# Reading a nanobody interface with a DUF2794 protein

The starting design is a 116-residue nanobody that sits across a helix and an adjoining strand of its target, a DUF2794 domain-containing protein from Alphaproteobacteria.

Target: MSDVLSFDDHPPARPVLANRPGRDLATIFFDRRELRLILDIYGYMVARGEWRDYAIGQHRDSCTFAVFRRTADGALYRIRKEPALANRQGAYSVVSASGQVLKRGRELAQVLKVFDKKRLRVVD

Starting design: QLQLVESGGGLVQAGGSLRLSCTASGSQLLMGWFRQGPGKEREFVAVINVETGKTYYVDSVKGRFTISRDNAKNTLYLQMNSLKSEDTAVYYCAAIADDYTASTYWGKGTRVTVSS

Predicted structure:
Amino acid sequence: MSDVLSFDDHPPARPVLANRPGRDLATIFFDRRELRLILDIYGYMVARGEWRDYAIGQHRDSCTFAVFRRTADGALYRIRKEPALANRQGAYSVVSASGQVLKRGRELAQVLKVFDKKRLRVVD
Amino acid sequence: QLQLVESGGGLVQAGGSLRLSCTASGSQLLMGWFRQGPGKEREFVAVINVETGKTYYVDSVKGRFTISRDNAKNTLYLQMNSLKSEDTAVYYCAAIADDYTASTYWGKGTRVTVSS
Repeated sequence: MSDVLSFDDHPPARPVLANRPGRDLATIFFDRRELRLILDIYGYMVARGEWRDYAIGQHRDSCTFAVFRRTADGALYRIRKEPALANRQGAYSVVSASGQVLKRGRELAQVLKVFDKKRLRVVD
Repeated sequence: QLQLVESGGGLVQAGGSLRLSCTASGSQLLMGWFRQGPGKEREFVAVINVETGKTYYVDSVKGRFTISRDNAKNTLYLQMNSLKSEDTAVYYCAAIADDYTASTYWGKGTRVTVSS
């Protein structure tokens, strides 16, 4: 079961818990450097009309940046961080709408290159 | 709490120019402009990555609109040239906050009307 923050076309209220995750649970989140990498590709894909909305899910064992064409259609992709896998196949992955892992690795910038192939196909 | 205040909207003749401003509080990772025309859904116009300065535009405004930012004033701009009637809309400033929540914030909008 995943908890995701969902955006619509109208501004949501800002979360109040900016300085702590809350309760007794440690949650996984993207740090500032990780978010910068994600948002660079996000801005490009939004400009192309490929992605429209996003949602961030933060959980005990993982976090996700989910991207949507329309919220009603479900997420197109999830960019996922799983710290427990850092010493195995890598903490970062991109997951398709069907749940297939399209790319996994230890460096987020390298994993995000899965979207470079889509950019190249569109250019042609 | 990130606050965004747009200004610079107004009535302008087709072929004319306007410059929109959006003054922001706090720090942002990504800032951009969206617009909503009469009876239409809100649509993307332009975005700037605050750290890298990279910009992206919807195809219909490329070459006519320029997004830019003054870091010292924490102010986002949209220079709109060669305006057309289809550019008539309420223009919204949007930003993704530079914090661990990465929440999106919106301004109240500024109206641009392009008359022929």

All structures and binding outcomes here are computed, not measured. Numbering is sequential along each chain rather than by an antibody scheme, and residues are the nanobody's unless marked as the target's.

Leu29, Leu30, Phe44, Val47 and Tyr56 cover the target helix from Leu35 to Ala47. Asp98, Glu51 and Lys54 form salt bridges with target Arg32, Arg36 and Asp40, respectively. Tyr100 and Ala102 make backbone hydrogen bonds to the target strand at Gln58 and Tyr54.

## Around target Tyr54 and Leu39

A102W enlarges an alanine that rests on target Leu35. Is the predicted binding stronger, weaker or unchanged?

Result: Weaker. Trp102 keeps the old contacts and reaches target Ile56, but the nanobody shifts and Asp98 stops packing against target Arg32. The indole may be too bulky here.

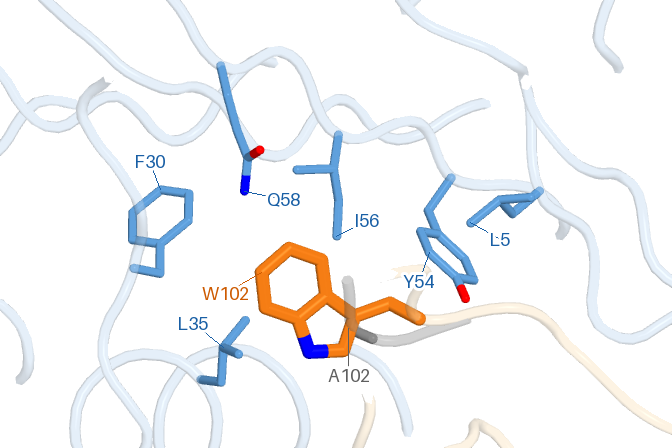
A102W, with the old side chain gray, the new one orange, and target residues including Leu35, Tyr54 and Ile56 blue. Dashes in these pictures mark polar contacts in a single prediction; only those that persist from model to model count as bonds in the text.

T104V replaces a threonine that touches target Phe7 and hydrogen-bonds to target Tyr54. Gain, loss or wash?

Result: A predicted wash. Val104 lies against target Leu5, Phe7 and Tyr54, so nonpolar contact may offset the lost hydrogen bond.

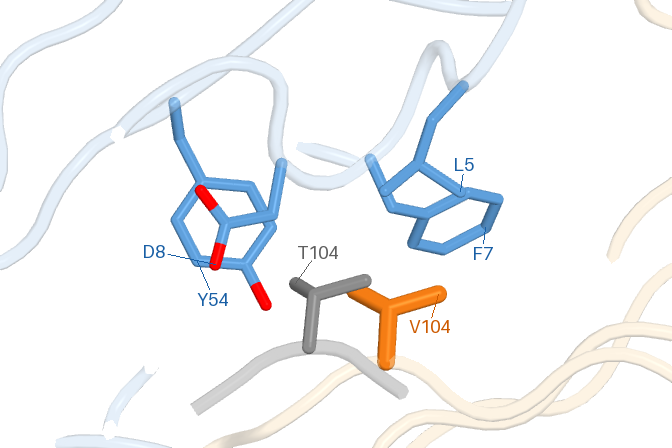
T104V beside target Leu5, Phe7 and Tyr54.

L30T shortens a leucine lying on target Leu39. Good idea or bad idea for binding?

Result: Neither, as predicted binding holds steady. The pose moves and Thr30 only grazes target Phe7 and Leu39, suggesting that the leucine contributes little in this design.

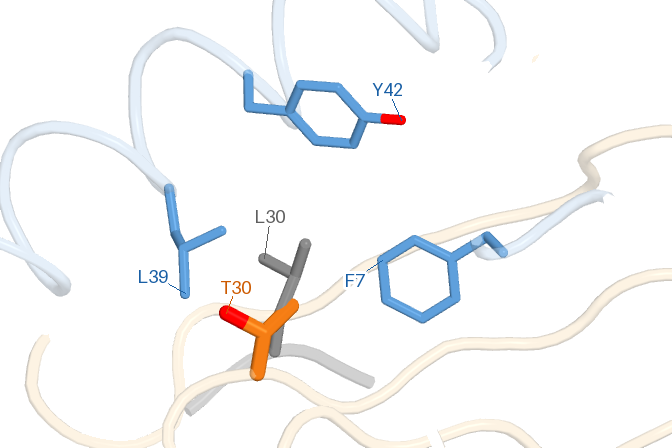
L30T with target Phe7, Leu39 and Tyr42.

N49K changes an asparagine that brushes target Arg36, Leu39 and Asp40. Does it make a stronger binder, a weaker one or no difference?

Result: A weaker predicted binder, with no reliable placement on the target. A long, positive side chain may fit poorly near target Arg36.

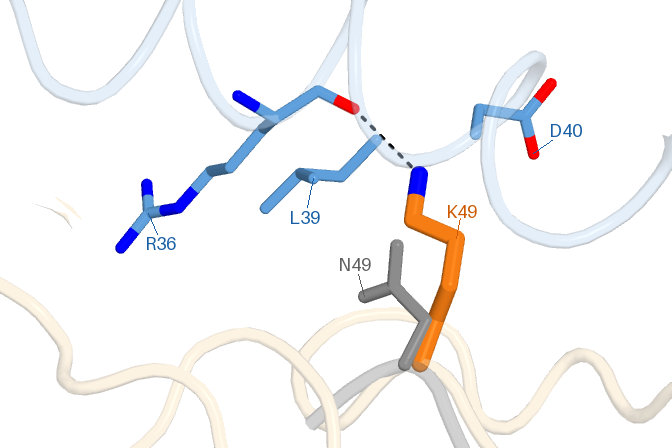
N49K near target Arg36, Leu39 and Asp40.

## The strand edge and the helix face

Y100R replaces a tyrosine whose side chain meets target Phe29. Is that a gain, a loss or a wash?

Result: A predicted gain, and this variant becomes the current lead. The pose adjusts, but Arg100 has the same target partners, Phe29 and Gln58, so the contacts do not explain the improvement.

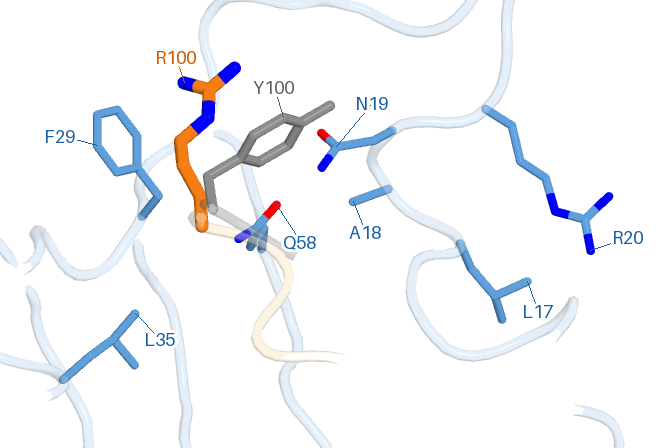
Y100R among target Phe29, Leu35 and Gln58.

Y56L removes a ring that covers target Gly43, Tyr44 and Ala47. Is it a good move for binding?

Result: No, predicted binding drops sharply, and the variant has no dependable pose. Glycine leaves a flat patch on a helix, which probably suits a ring better than a branched chain.

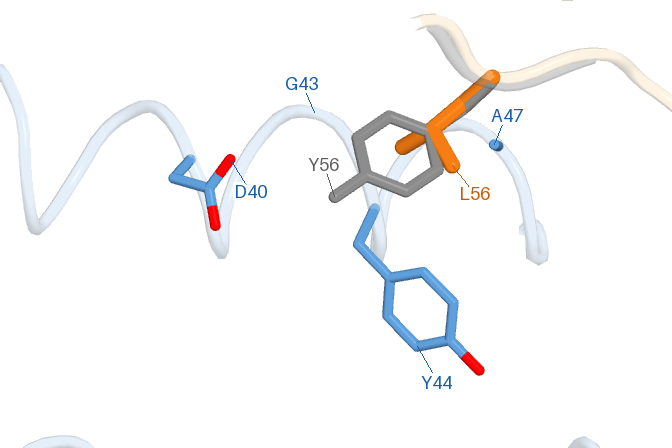
Y56L laid onto the earlier design's pose, by target Gly43, Tyr44 and Ala47.

S103F puts a ring in place of a serine that skims target Tyr54. Stronger, weaker or unchanged?

Result: Weaker in the prediction. Phe103 still only skims that tyrosine, and Tyr56 gains a hydrogen bond to target Asp40. These contacts leave the loss unexplained.

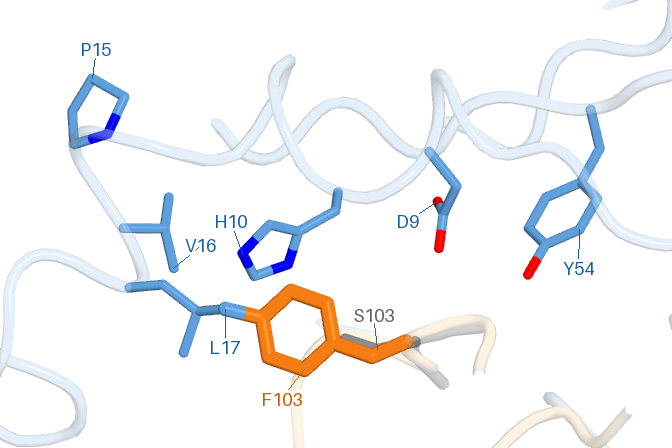
S103F near target Pro15, Val16 and Tyr54.

Y56M swaps the ring over target Gly43, Tyr44 and Ala47 for a flexible chain. Gain, loss or wash?

Result: A large predicted loss. Met56 holds target Gly43 and Tyr44 but loses target Ala47. As with leucine, hydrophobicity alone seems a poor substitute for tyrosine.

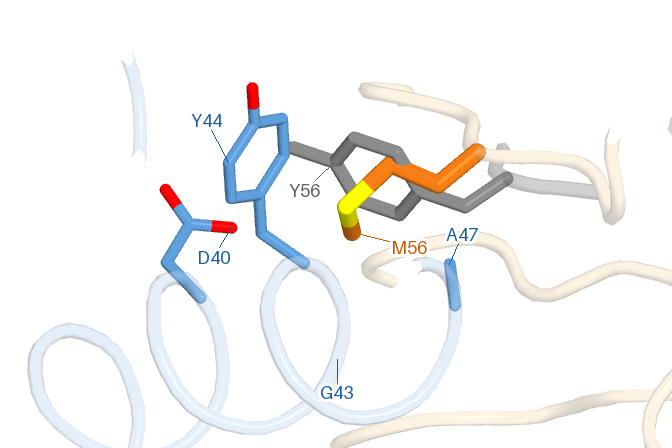
Y56M against target Gly43, Tyr44 and Ala47.

L30R introduces a charge where leucine now lightly touches target Leu39 and Tyr42. Good idea or bad?

Result: Bad for predicted binding, which falls steeply. No convincing pose emerges. Since threonine is tolerated, arginine's length or charge is the likely trouble beside this nonpolar patch.

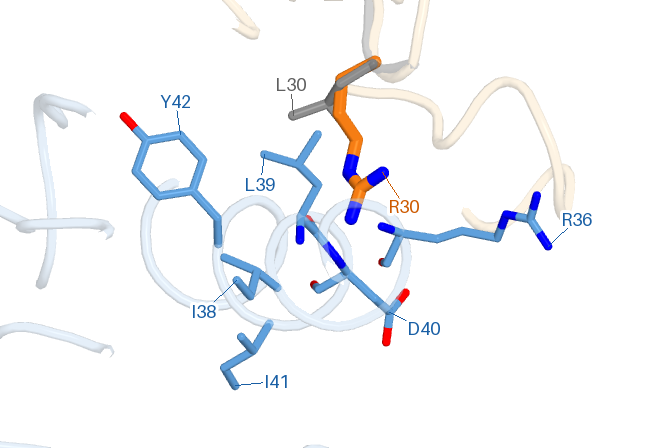
L30R laid onto the earlier design's pose, near target Arg36, Leu39 and Tyr42.

D99S/S103G trims residues that graze target Leu35 and Tyr54, respectively. Does binding strengthen, weaken or stay put?

Result: Predicted binding stays about the same. Both contacts remain faint, and Gly103 also brushes target Leu5. Neither original side chain appears essential.

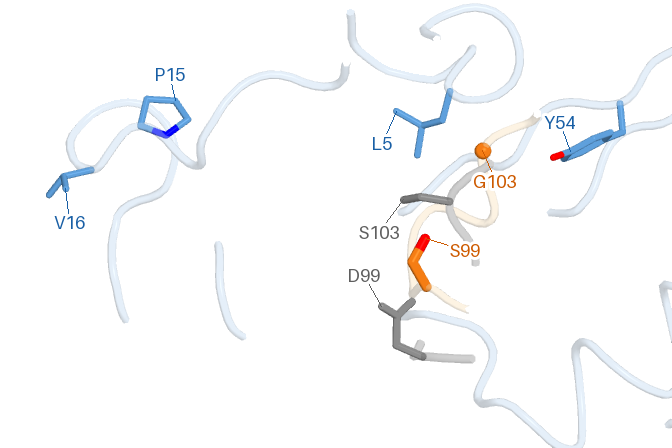
D99S/S103G with target Leu5, Val16 and Tyr54.

I96W enlarges an isoleucine seated against target Leu39 and Tyr54. Would you expect a gain, a loss or a wash?

Result: A large computed loss. The nanobody cannot be placed with confidence, plausibly because tryptophan overfills the space between helix and strand.

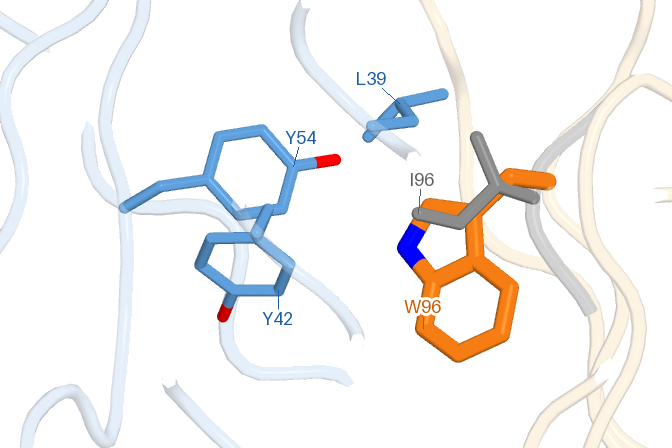
I96W beside target Leu39, Tyr42 and Tyr54.

## The arginine pair and the neighboring nonpolar patch

E51D/T52L shortens the glutamate paired with target Arg36 and replaces a threonine with no consistent target contact. Good idea or bad idea?

Result: Good idea, as predicted affinity rises. Both mutations join Y100R in the current lead. Asp51 bridges to target Arg32 and Arg36, Leu52 grazes target Asp40, and Leu29 now meets target Arg32. Better charge pairing may help, but neither mutation is tested alone.

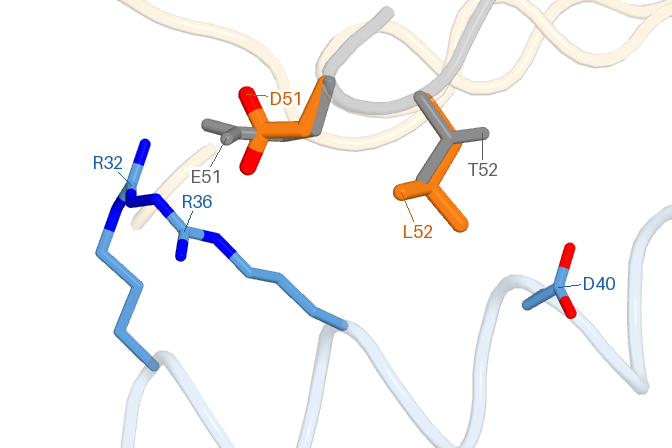
E51D/T52L facing target Arg32, Arg36 and Asp40.

N49Y/S103Y replaces an asparagine brushing target Arg36 and Asp40 and a serine now resting on target Val16. Stronger binder, weaker binder or no change?

Result: A far weaker predicted binder, with an uncertain pose. Crowding is plausible, since larger residues have already fared worse at each position, but the two effects cannot be separated.

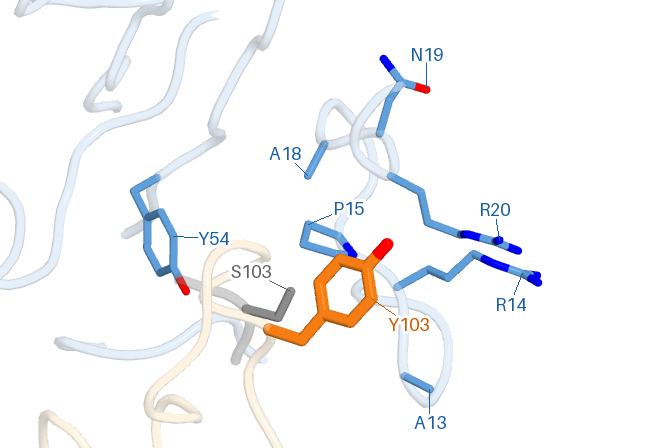
S103Y among target Arg14, Pro15 and Tyr54.

A102L extends the alanine that touches target Leu35 and bonds through the backbone to target Tyr54. Gain, loss or wash?

Result: A predicted gain, carried into the current lead. Leu102 keeps that bond and nestles among target Leu35, Tyr54, Ile56 and Phe65. It apparently fills a hollow that alanine underfills and tryptophan fits poorly. As the pose shifts, Ser27 and Gln28 hydrogen-bond to target Arg32 and Leu30 meets target Tyr42. Asp51 loses its salt bridge to target Arg36, and Ile96 leaves target Leu39.

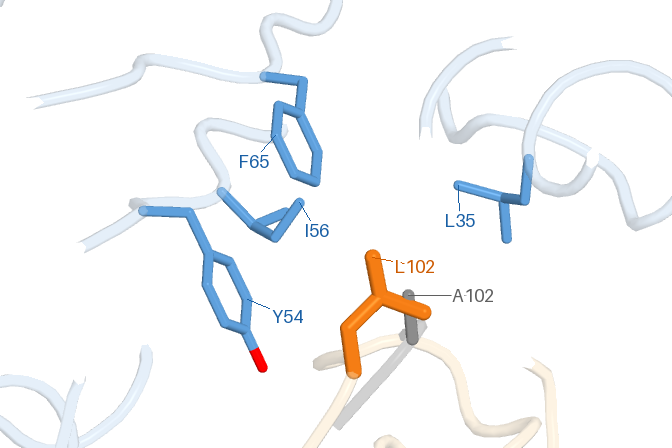
A102L with target Leu35, Tyr54, Ile56 and Phe65.

D51G removes a side chain that lies against target Arg32 and Arg36 and forms a salt bridge with the former. Does it help or hurt?

Result: It hurts predicted binding. Gly51 scarcely reaches target Arg36, the nanobody moves, and Ser27, Gln28 and Leu29 lose their hold on target Arg32. The carboxylate may position that arginine for its other partners.

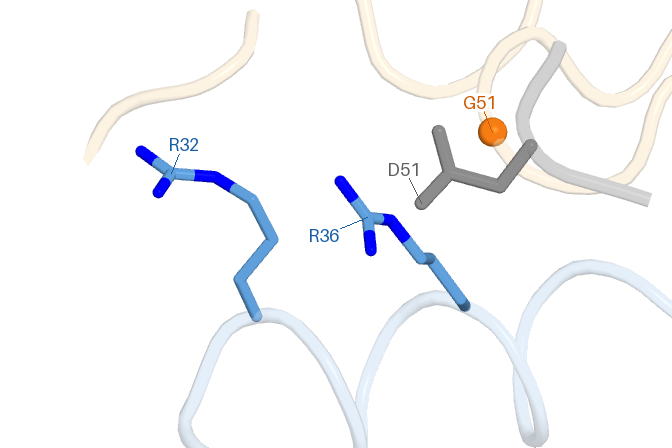
D51G opposite target Arg32 and Arg36.

## Across the helix and back to the strand

Y56A/R100L replaces the tyrosine contacting target Asp40, Gly43 and Tyr44 and the arginine contacting target Thr27, Phe29 and Gln58. Stronger, weaker or unchanged?

Result: Far weaker in the prediction. Ala56 hardly meets the helix, and Leu100 retains only target Phe29. Hydrogen bonds vanish at both positions and at Ser27 and Gln28. The earlier Tyr56 variants suggest that losing the ring matters, though R100L may contribute.

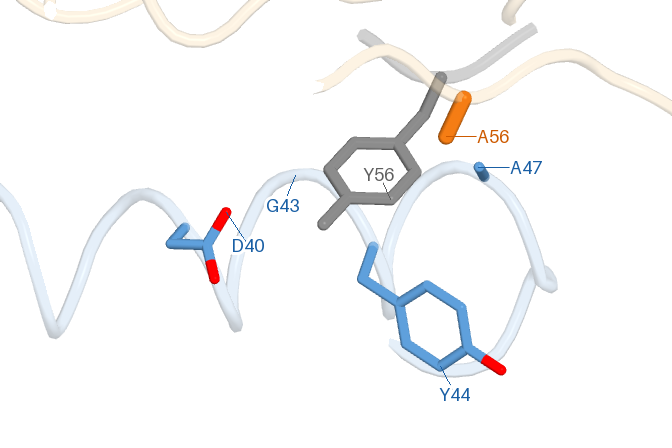
Y56A by target Asp40, Gly43, Tyr44 and Ala47.

L30V/I96V shortens the leucine on target Leu39 and Tyr42 and the isoleucine on target Tyr54. Gain, loss or wash?

Result: A modelled loss. Val30 keeps only target Leu39, Val96 just reaches target Tyr54, and the shifted pose lacks the Ser27 and Gln28 bonds to target Arg32. Together, the valines probably leave the interface underfilled.

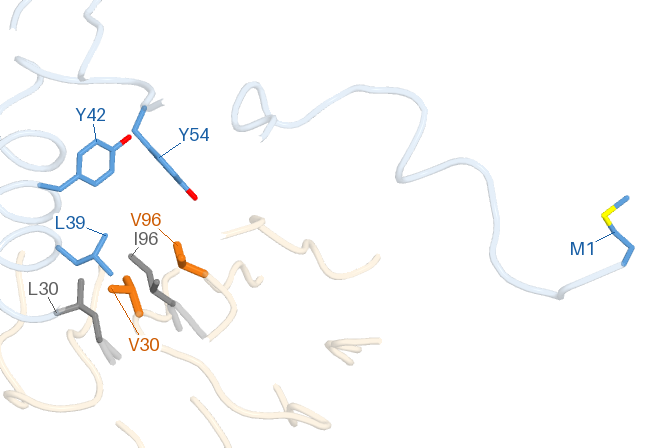
L30V/I96V with target Leu39, Tyr42 and Tyr54.

S27R/L29D alters a serine hydrogen-bonded to target Arg32 and a leucine against target Arg32, Leu35 and Leu39. Good idea or bad idea?

Result: Bad idea, with a steep drop in predicted binding. The pose shifts, Arg27 sits near the like charges of target Arg32 and Arg36, and Asp29 keeps only target Leu39. Repulsion and lost nonpolar contact could both contribute.

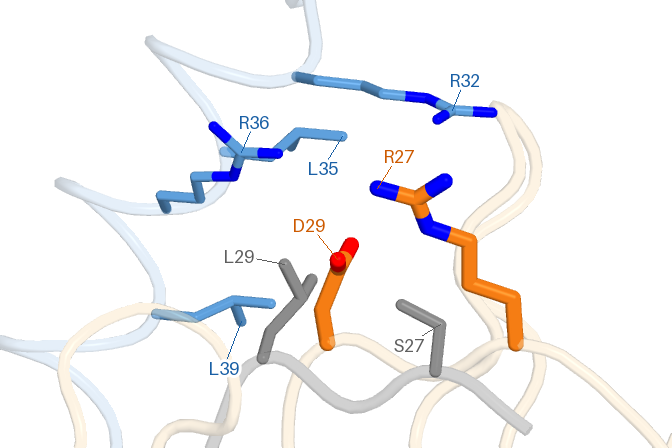
S27R/L29D near target Arg32, Leu35, Arg36 and Leu39.

T101S takes a methyl group from a threonine that brushes target Ile56. Is binding stronger, weaker or unchanged?

Result: Essentially unchanged in the prediction. Ser101 keeps that light contact despite a shift in pose, so the methyl seems dispensable.

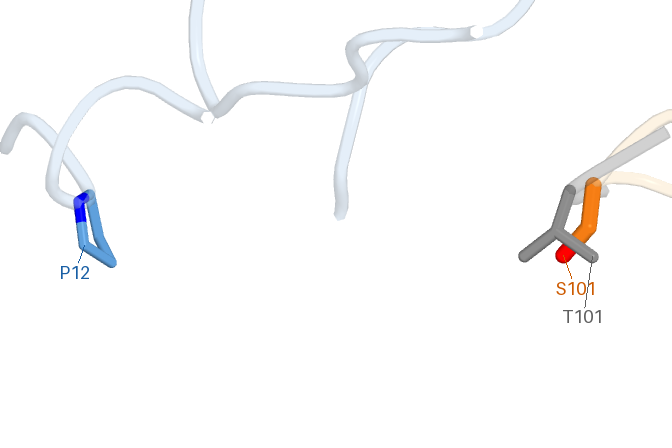
T101S with target Pro12.

## What this target wants from a binder

The best design overall carries E51D/T52L/Y100R/A102L. It ranks far above the start in predicted binding, and its interface is modelled with confidence.

Final design: QLQLVESGGGLVQAGGSLRLSCTASGSQLLMGWFRQGPGKEREFVAVINVDLGKTYYVDSVKGRFTISRDNAKNTLYLQMNSLKSEDTAVYYCAAIADDRTLSTYWGKGTRVTVSS

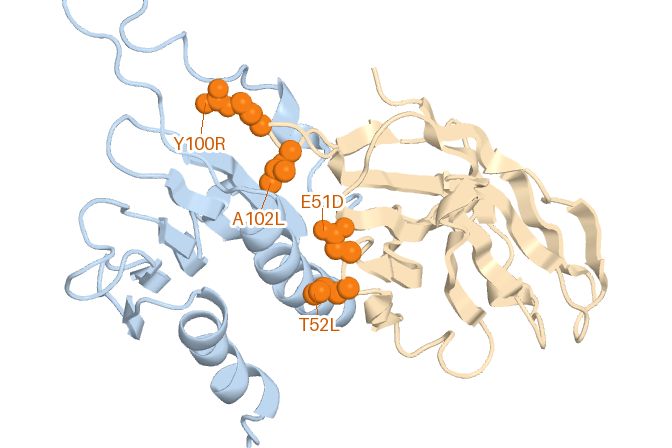
The final complex, with the target pale blue, the nanobody pale orange and the side chains that differ from the start as orange spheres.

On the helix, the predictions favor tyrosine at position 56, covering target Gly43 and Tyr44 and hydrogen-bonding to target Asp40. Near target Arg32 and Arg36, they favor an acidic residue at 51, best seen as Asp51 paired with Leu52, along with the existing small, polar Ser27 and nonpolar Leu29.

Toward the strand, they favor medium-sized aliphatic side chains: Leu102 among target Leu35, Tyr54, Ile56 and Phe65, and Ile96 against target Tyr54. Arginine is preferred to tyrosine at 100, beside target Thr27 and Phe29. Positions 99, 101, 103 and 104 accept the small substitutions tried, and position 30 accepts threonine in the starting design.

The predictions argue against tryptophan at 96 or 102, large residues at 49 or 103, arginine at 30, and nonaromatic replacements for Tyr56. They also disfavor the charged pair S27R/L29D and shortening positions 30 and 96 together.